Fitting a nanobody to a PBP/GOBP domain protein

The site on this PBP/GOBP domain protein from Asbolus verrucosus posed a problem of mixed chemistry. Its helices presented leucine, isoleucine and phenylalanine side chains, with charged and polar residues among them and along a neighboring loop. A binder had to cover the oily surface without stranding polar groups away from water.

The target sequence was: MKYLGFTLLVIAFAAEILTANGSQPTKEETCATEAGVEQEKVKGFEKGEFYEDSKLKDYVFCLSKKIGFQNDAGDFRNDFLHLISSIGGQKGKAFLSKCAVKKDTPRETAYQFFKCFYNNKLQEQETSSSG

The starting binder, a nanobody numbered sequentially along its chain, was: QVQLVESGGGLVQAGGSLKVSCAASGRTFSIILMAWFRQAPGKEREFVSGINRFGDTDYADSVKGRFTISRDNTKNTVSLQMDSLKPEDTAVYYCAAAVADEYGNFRPGTGLYWGQGTQVTVSS

Here is the predicted structure of the unmutated complex.
Amino acid sequence: MKYLGFTLLVIAFAAEILTANGSQPTKEETCATEAGVEQEKVKGFEKGEFYEDSKLKDYVFCLSKKIGFQNDAGDFRNDFLHLISSIGGQKGKAFLSKCAVKKDTPRETAYQFFKCFYNNKLQEQETSSSG
Amino acid sequence: QVQLVESGGGLVQAGGSLKVSCAASGRTFSIILMAWFRQAPGKEREFVSGINRFGDTDYADSVKGRFTISRDNTKNTVSLQMDSLKPEDTAVYYCAAAVADEYGNFRPGTGLYWGQGTQVTVSS
Repeated sequence: MKYLGFTLLVIAFAAEILTANGSQPTKEETCATEAGVEQEKVKGFEKGEFYEDSKLKDYVFCLSKKIGFQNDAGDFRNDFLHLISSIGGQKGKAFLSKCAVKKDTPRETAYQFFKCFYNNKLQEQETSSSG
Repeated sequence: QVQLVESGGGLVQAGGSLKVSCAASGRTFSIILMAWFRQAPGKEREFVSGINRFGDTDYADSVKGRFTISRDNTKNTVSLQMDSLKPEDTAVYYCAAAVADEYGNFRPGTGLYWGQGTQVTVSS
């Protein structure tokens, strides 16, 4: 068995990932590296498995800053809240009122927001035009 | 699964105009909102303008009446026409897209895509 064949296969997978994302890592990849969170917990979080893990919460806080939901101090950014409400209209505003709630720390605020967001699911609200 | 590429940045004198554009590729049918953000040196990234798939637009107060966002669904392109530019408008301008998943849900951790940014510099 030649090392060369195995090495080329690994390089091909890496090239496909880079091509799909261009030359930049995803915000998920960047935040996972910064927080030092285990990939298993990140994947679980995406599936609704909300571990009480500080590195996972740091990961989620990093994401919240990358998407513009919180600043470094953990304050909600009103401009991005406006963007989210534009997606969901009245349902989006109600959703933010329920889920964009300040907790004891910035990372807990971020973690509970994403958990609330996952549990309450926000769909694009098309204004009913049947009227 | 969505890729965004900004273009049109550059150097322009105060009072001038510039148009930046964002081309989306990939699963663009799932895009429900496109927006522009900007980040000046030493400052946090801030919302500039957005447009939803129904054509409704929104703008930050700081760009009121000077910037116009438009979208061409046939080319999957959103553009920001920037008139009466000021040195304060100097920033990297980022395109963002909000995408619904296969079930029609928006998920902020995975449903937001960003371009790499385009530099706009407004000289005095």

All structures and changes in binding described here came from computation, not experiment.

The starting design was the current lead for the first round, which put lysine in place of Arg53, a CDR2 residue salt-bridged to the target's Glu124. The predicted verdict was an impaired binder. No reliable pose emerged, although the positive charge was preserved. The bridge may have depended on arginine's longer reach and its ability to donate hydrogen bonds across a broad, flat tip.

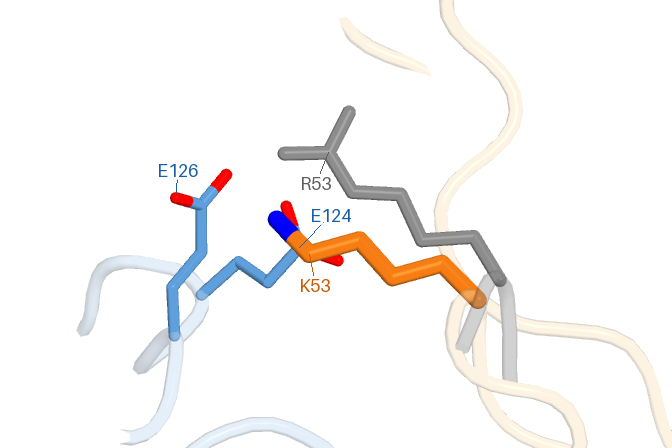
Lysine in place of Arg53, overlaid on the earlier pose near target Glu124 and Glu126, with the old side chain gray, the new one orange and target residues blue. Each close-up shows one of several predicted models, with close polar atoms joined by dashes; the text follows the consensus of the predictions, so the two can differ.

The second round put leucine in place of Gly109, a CDR3 residue that only grazed the target's Lys27, Glu28, Leu63 and Phe114. The variant was predicted to engage the target more strongly and became the current lead. Leucine nestled against target Phe45, Val60, Leu63 and Phe114, probably filling space that glycine had left empty. Elsewhere, the binder's Asp56 gained hydrogen bonds to target Thr127.

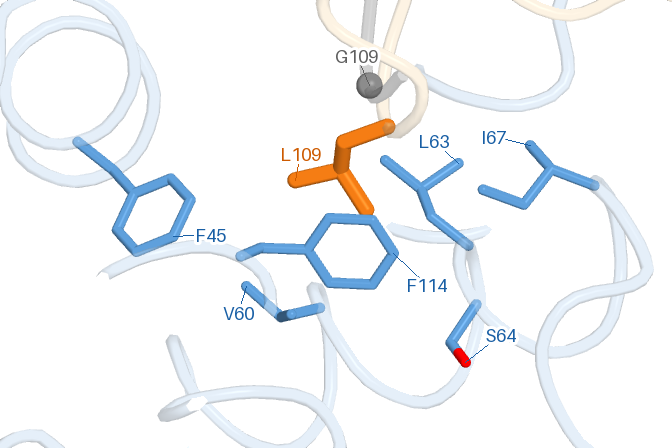
Leucine in place of Gly109, with target Phe45, Val60, Leu63 and Phe114.

The third round combined arginine in place of Phe54 with aspartate in place of Thr110. In CDR2, Phe54 had rested on the target's Glu124 and Glu126; in CDR3, Thr110 had brushed its Lys27, Glu28 and Glu46. The modelled complex formed about as readily, and neither substitution was kept. Arg54 only skimmed target Ile87, Gly88 and Gly89, and Asp110 skimmed Lys27. The framework gained a salt bridge from Glu44 to target Arg77 but lost packing on Leu83, so gains and losses may have cancelled.

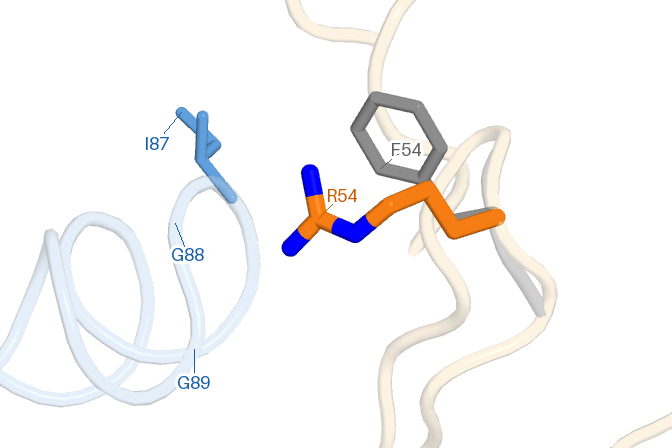
Arginine in place of Phe54, with the old binder overlaid on the new pose beside target Ile87, Gly88 and Gly89.

The fourth round put tyrosine in place of Pro108, which sat in CDR3 against the target's Phe80, Phe114 and Phe117. The model indicated a greatly weakened interface, with no dependable pose. Proline is compact and restricts the backbone, so it probably both fitted among these rings and held the loop in shape.

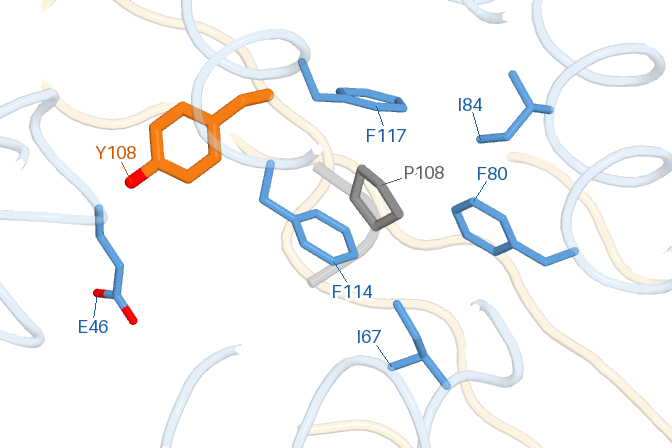
Tyrosine in place of Pro108, overlaid on the earlier pose near target Phe80, Phe114 and Phe117.

The fifth round paired tryptophan in place of Arg107, which lay against the target's Tyr118, with lysine in place of Pro108 at the same phenylalanine cluster. The model suggested that the pair severely hindered recognition. It could not place the binder with confidence. Burying a charge among aromatic rings could have been costly, but the tryptophan's share of the loss could not be separated.

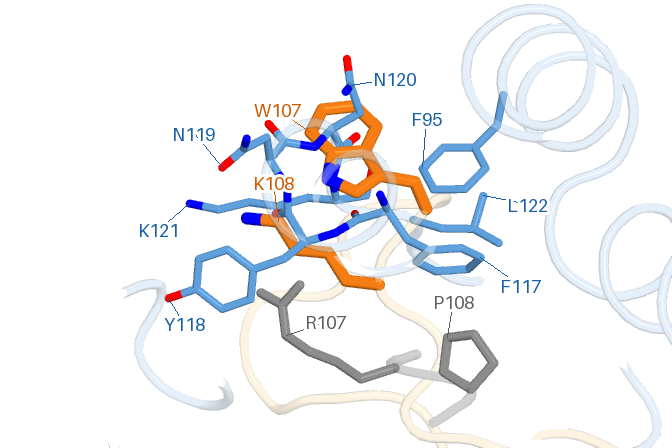
Tryptophan in place of Arg107 and lysine in place of Pro108, overlaid on the earlier pose near target Phe117 and Tyr118.

The sixth round put arginine in place of Glu102, a CDR3 residue with no lasting target contact. The predicted verdict was a roughly equivalent binder, and the current lead stood. Arginine found no steady partner either, which probably explained why reversing the charge mattered so little.

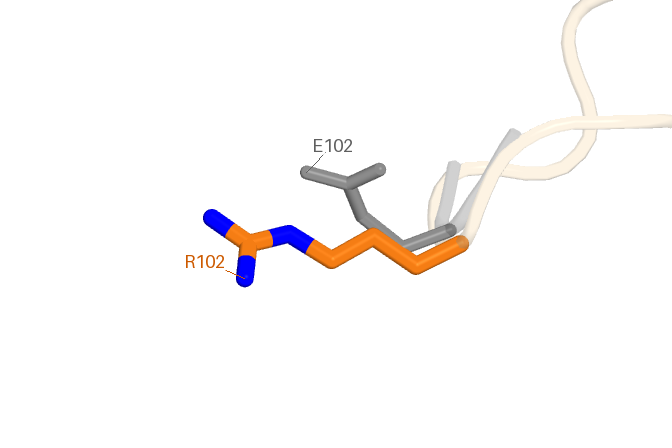
Arginine in place of Glu102, with no target residue close enough to be drawn.

The seventh round put glutamate in place of Arg107 and alanine in place of Pro108, again altering the residues that met target Tyr118 and the phenylalanine cluster. This variant was predicted to engage the target far less strongly. It yielded no trustworthy pose. Large, charged and small replacements for Pro108 had now all accompanied heavy losses, consistent with a need for its ring, although the charge reversal at 107 may also have contributed.

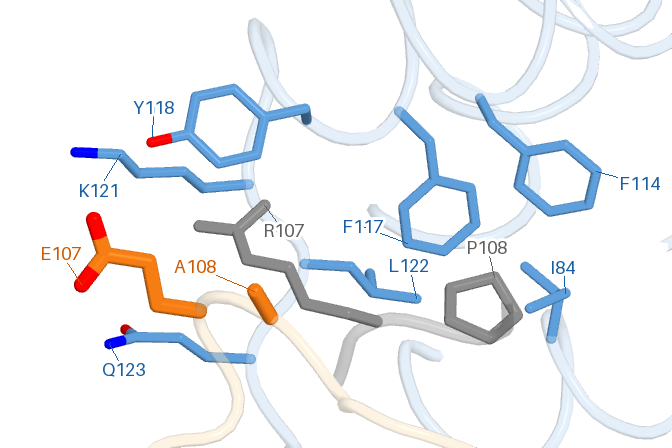
Glutamate in place of Arg107 and alanine in place of Pro108, overlaid on the earlier pose near target Phe114, Phe117 and Tyr118.

The eighth round put glutamine in place of Asn105, a CDR3 residue hydrogen-bonded to the target's Gln123. The complex was computed to form about as readily, and the substitution was set aside. The longer amide gave up that bond and leaned on target Lys121 instead, suggesting that this position could trade one modest contact for another.

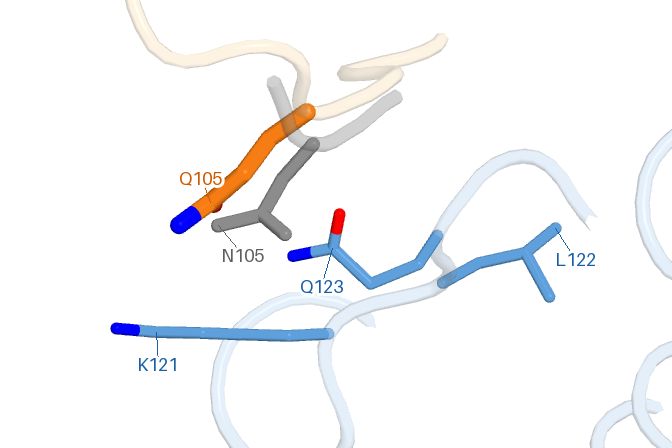
Glutamine in place of Asn105, with target Lys121, Leu122 and Gln123.

The ninth round put serine in place of Leu33, which packed from CDR1 against the target's Ile87. According to the model, this weakened the interface. Serine scarcely reached Ile87, and the binder's Phe54 lost its hold on target Glu124 and Glu126. A small polar side chain was probably a poor cover for this nonpolar spot.

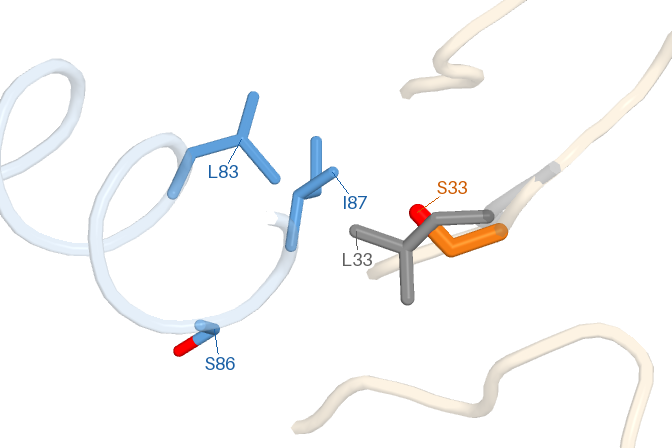
Serine in place of Leu33, with target Leu83, Ser86 and Ile87.

The tenth round combined glutamine in place of Ile32, a CDR1 residue resting on the target's Glu124, with lysine in place of Gly104, a CDR3 residue lightly touching its Gln123. The model suggested that recognition was badly hindered. No convincing pose remained to show why. Either the loss of isoleucine's packing or the loss of glycine's backbone freedom could have been responsible.

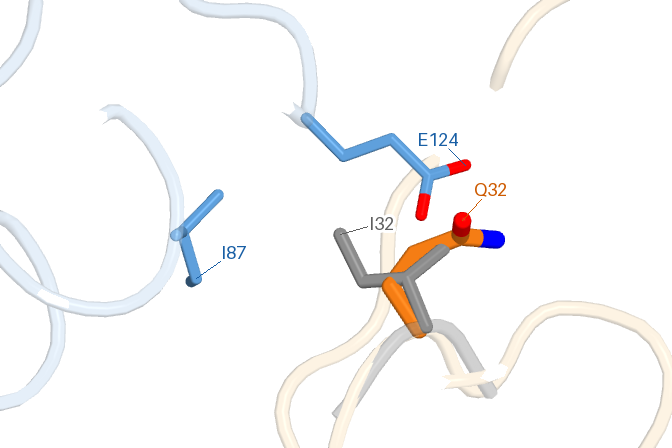
Glutamine in place of Ile32, overlaid on the earlier pose near target Ile87 and Glu124.

The eleventh round put glutamate in place of Leu109, which contacted the target's Phe45, Val60, Leu63 and Phe114. The predicted verdict was an approximately equivalent binder, so leucine stayed. Glutamate made only glancing contacts, including with target Lys27, Leu63 and Phe114, while the binder's Asp58 gained a hydrogen bond to target His82. Leucine's earlier advantage therefore seemed not to be purely hydrophobic. Having a side chain here at all may have steadied the loop, although the contacts did not settle this.

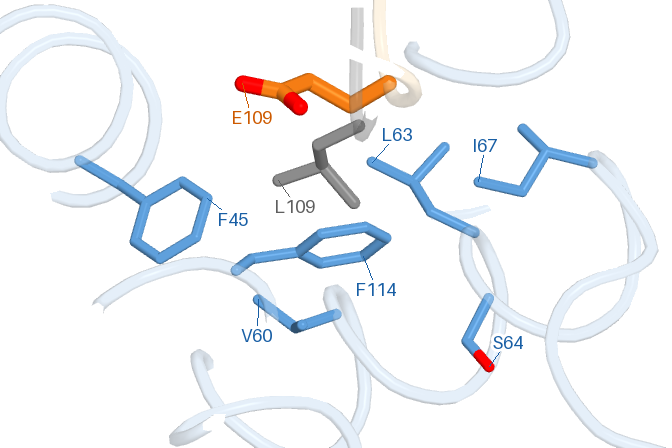
Glutamate in place of Leu109, with target Phe45, Val60, Leu63 and Phe114.

The twelfth round put serine in place of Phe29, a CDR1 residue without steady target contact, and aspartate in place of Thr110, which had lightly met target Lys27, Glu28 and Glu46. The variant was predicted to engage the target more strongly, and both substitutions passed into the current lead. Neither new residue held a steady contact, but the binder's Asp58 gained hydrogen bonds to target His82 and Ser86, and Phe54 reached target Gln125. The benefit was presumably indirect and could not be assigned to either substitution alone.

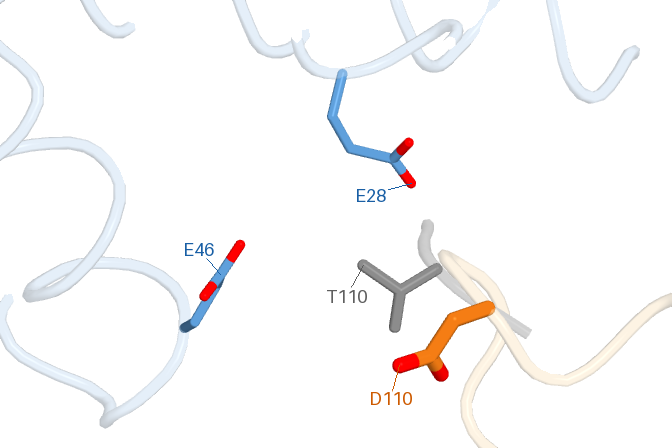
Aspartate in place of Thr110, with target Glu28 and Glu46.

The thirteenth round put tyrosine in place of Arg53, the salt-bridge partner of the target's Glu124. The modelled complex formed far less readily. Tyrosine made no stable contact, and its CDR2 neighbors Phe54 and Asp56 lost contacts with target Glu124 and Thr127, respectively. Together with the lysine result, this suggested that arginine's charge and shape jointly anchored CDR2.

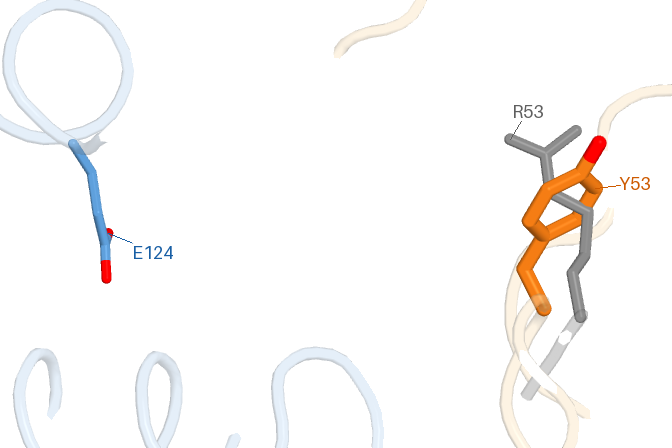
Tyrosine in place of Arg53, with target Glu124.

The fourteenth round put tyrosine in place of Asp56, which hydrogen-bonded to both the side chain and backbone of the target's Thr127. The model indicated a strengthened interface, and the variant became the current lead. Tyrosine lay across target Ser86, Gly89 and Gln125, while the binder's Asn52 gained hydrogen bonds to the backbone of target Ile87 and Gln125. Broader packing and these new bonds probably outweighed the polar contacts given up.

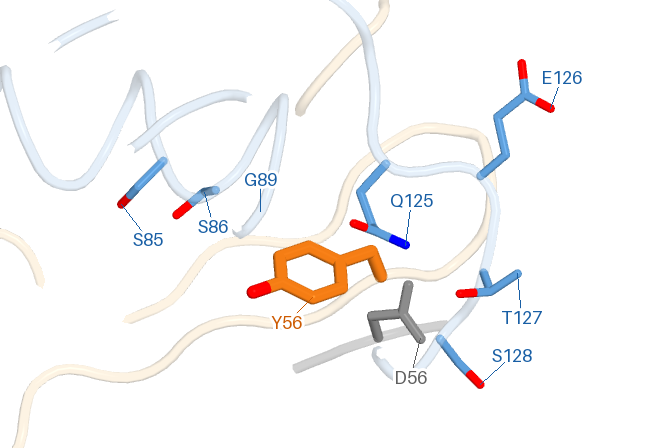
Tyrosine in place of Asp56, with target Ser86, Gly89, Gln125 and Thr127.

The fifteenth round put isoleucine in place of Phe106, the CDR3 ring seated against the target's Leu83, Ile84, Ile87 and Phe117. The model suggested that this sharply hindered recognition. Isoleucine kept Ile87 and Phe117 but left Leu83 and Ile84, instead meeting target Leu122 and Gln123 and forming a backbone hydrogen bond with Leu122. Hydrophobicity alone was apparently insufficient without the ring's size and shape.

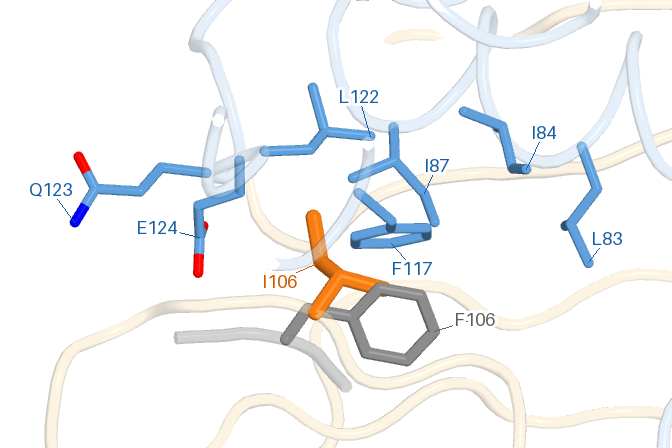
Isoleucine in place of Phe106, with target Leu83, Ile84, Ile87, Phe117 and Leu122.

The sixteenth round put alanine in place of Phe106, at the same patch of target Leu83, Ile84, Ile87 and Phe117. The predicted verdict was a severely impaired binder. No credible pose was found, as might be expected if a methyl group left most of the ring's space vacant.

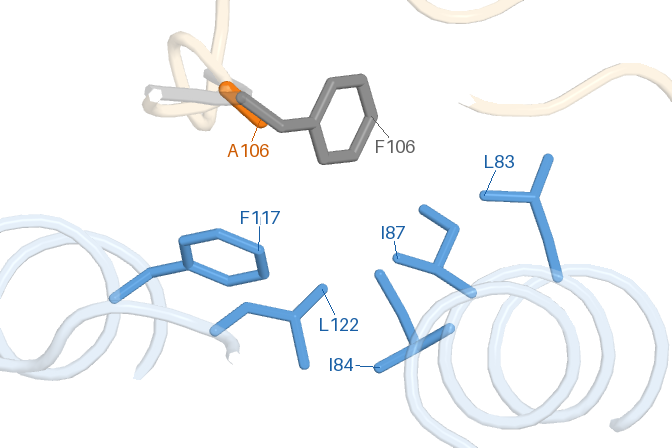
Alanine in place of Phe106, overlaid on the earlier pose near target Leu83, Ile84, Ile87 and Phe117.

The best design overall came from the fourteenth round and carried Ser29, Tyr56, Leu109 and Asp110. It was predicted to bind far better than the starting nanobody, with a confidently modelled interface.

Its sequence was: QVQLVESGGGLVQAGGSLKVSCAASGRTSSIILMAWFRQAPGKEREFVSGINRFGYTDYADSVKGRFTISRDNTKNTVSLQMDSLKPEDTAVYYCAAAVADEYGNFRPLDGLYWGQGTQVTVSS

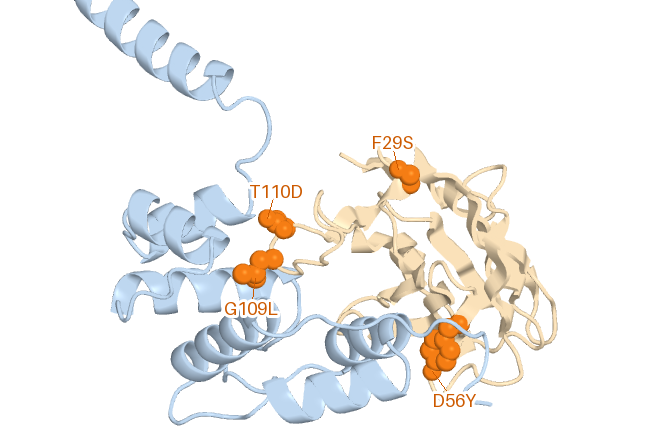
The final complex, with the target pale blue, the binder pale orange and side chains differing from the start as orange spheres.

The predictions favored a binder that covered the target's nonpolar helical surface with closely fitting shapes: Phe106 against Leu83, Ile84, Ile87 and Phe117, Pro108 against the phenylalanine cluster, and Leu33 against Ile87. At binder position 109, leucine was preferred to glycine, though glutamate served about as well as leucine. Along the target's polar loop, the predictions favored Arg53 paired with Glu124, and a broad tyrosine at 56 spanning Ser86, Gly89 and Gln125. Framework Glu44 and Arg45 added salt bridges to target Arg77 and Asp79, but were never varied.

Binder positions 102 and 105 tolerated the substitutions tried, and Ser29 and Asp110 were favored as a pair. The predictions argued against shrinking Phe106 or Leu33, replacing Pro108, exchanging Arg53 even for lysine, or combining glutamine at 32 with lysine at 104.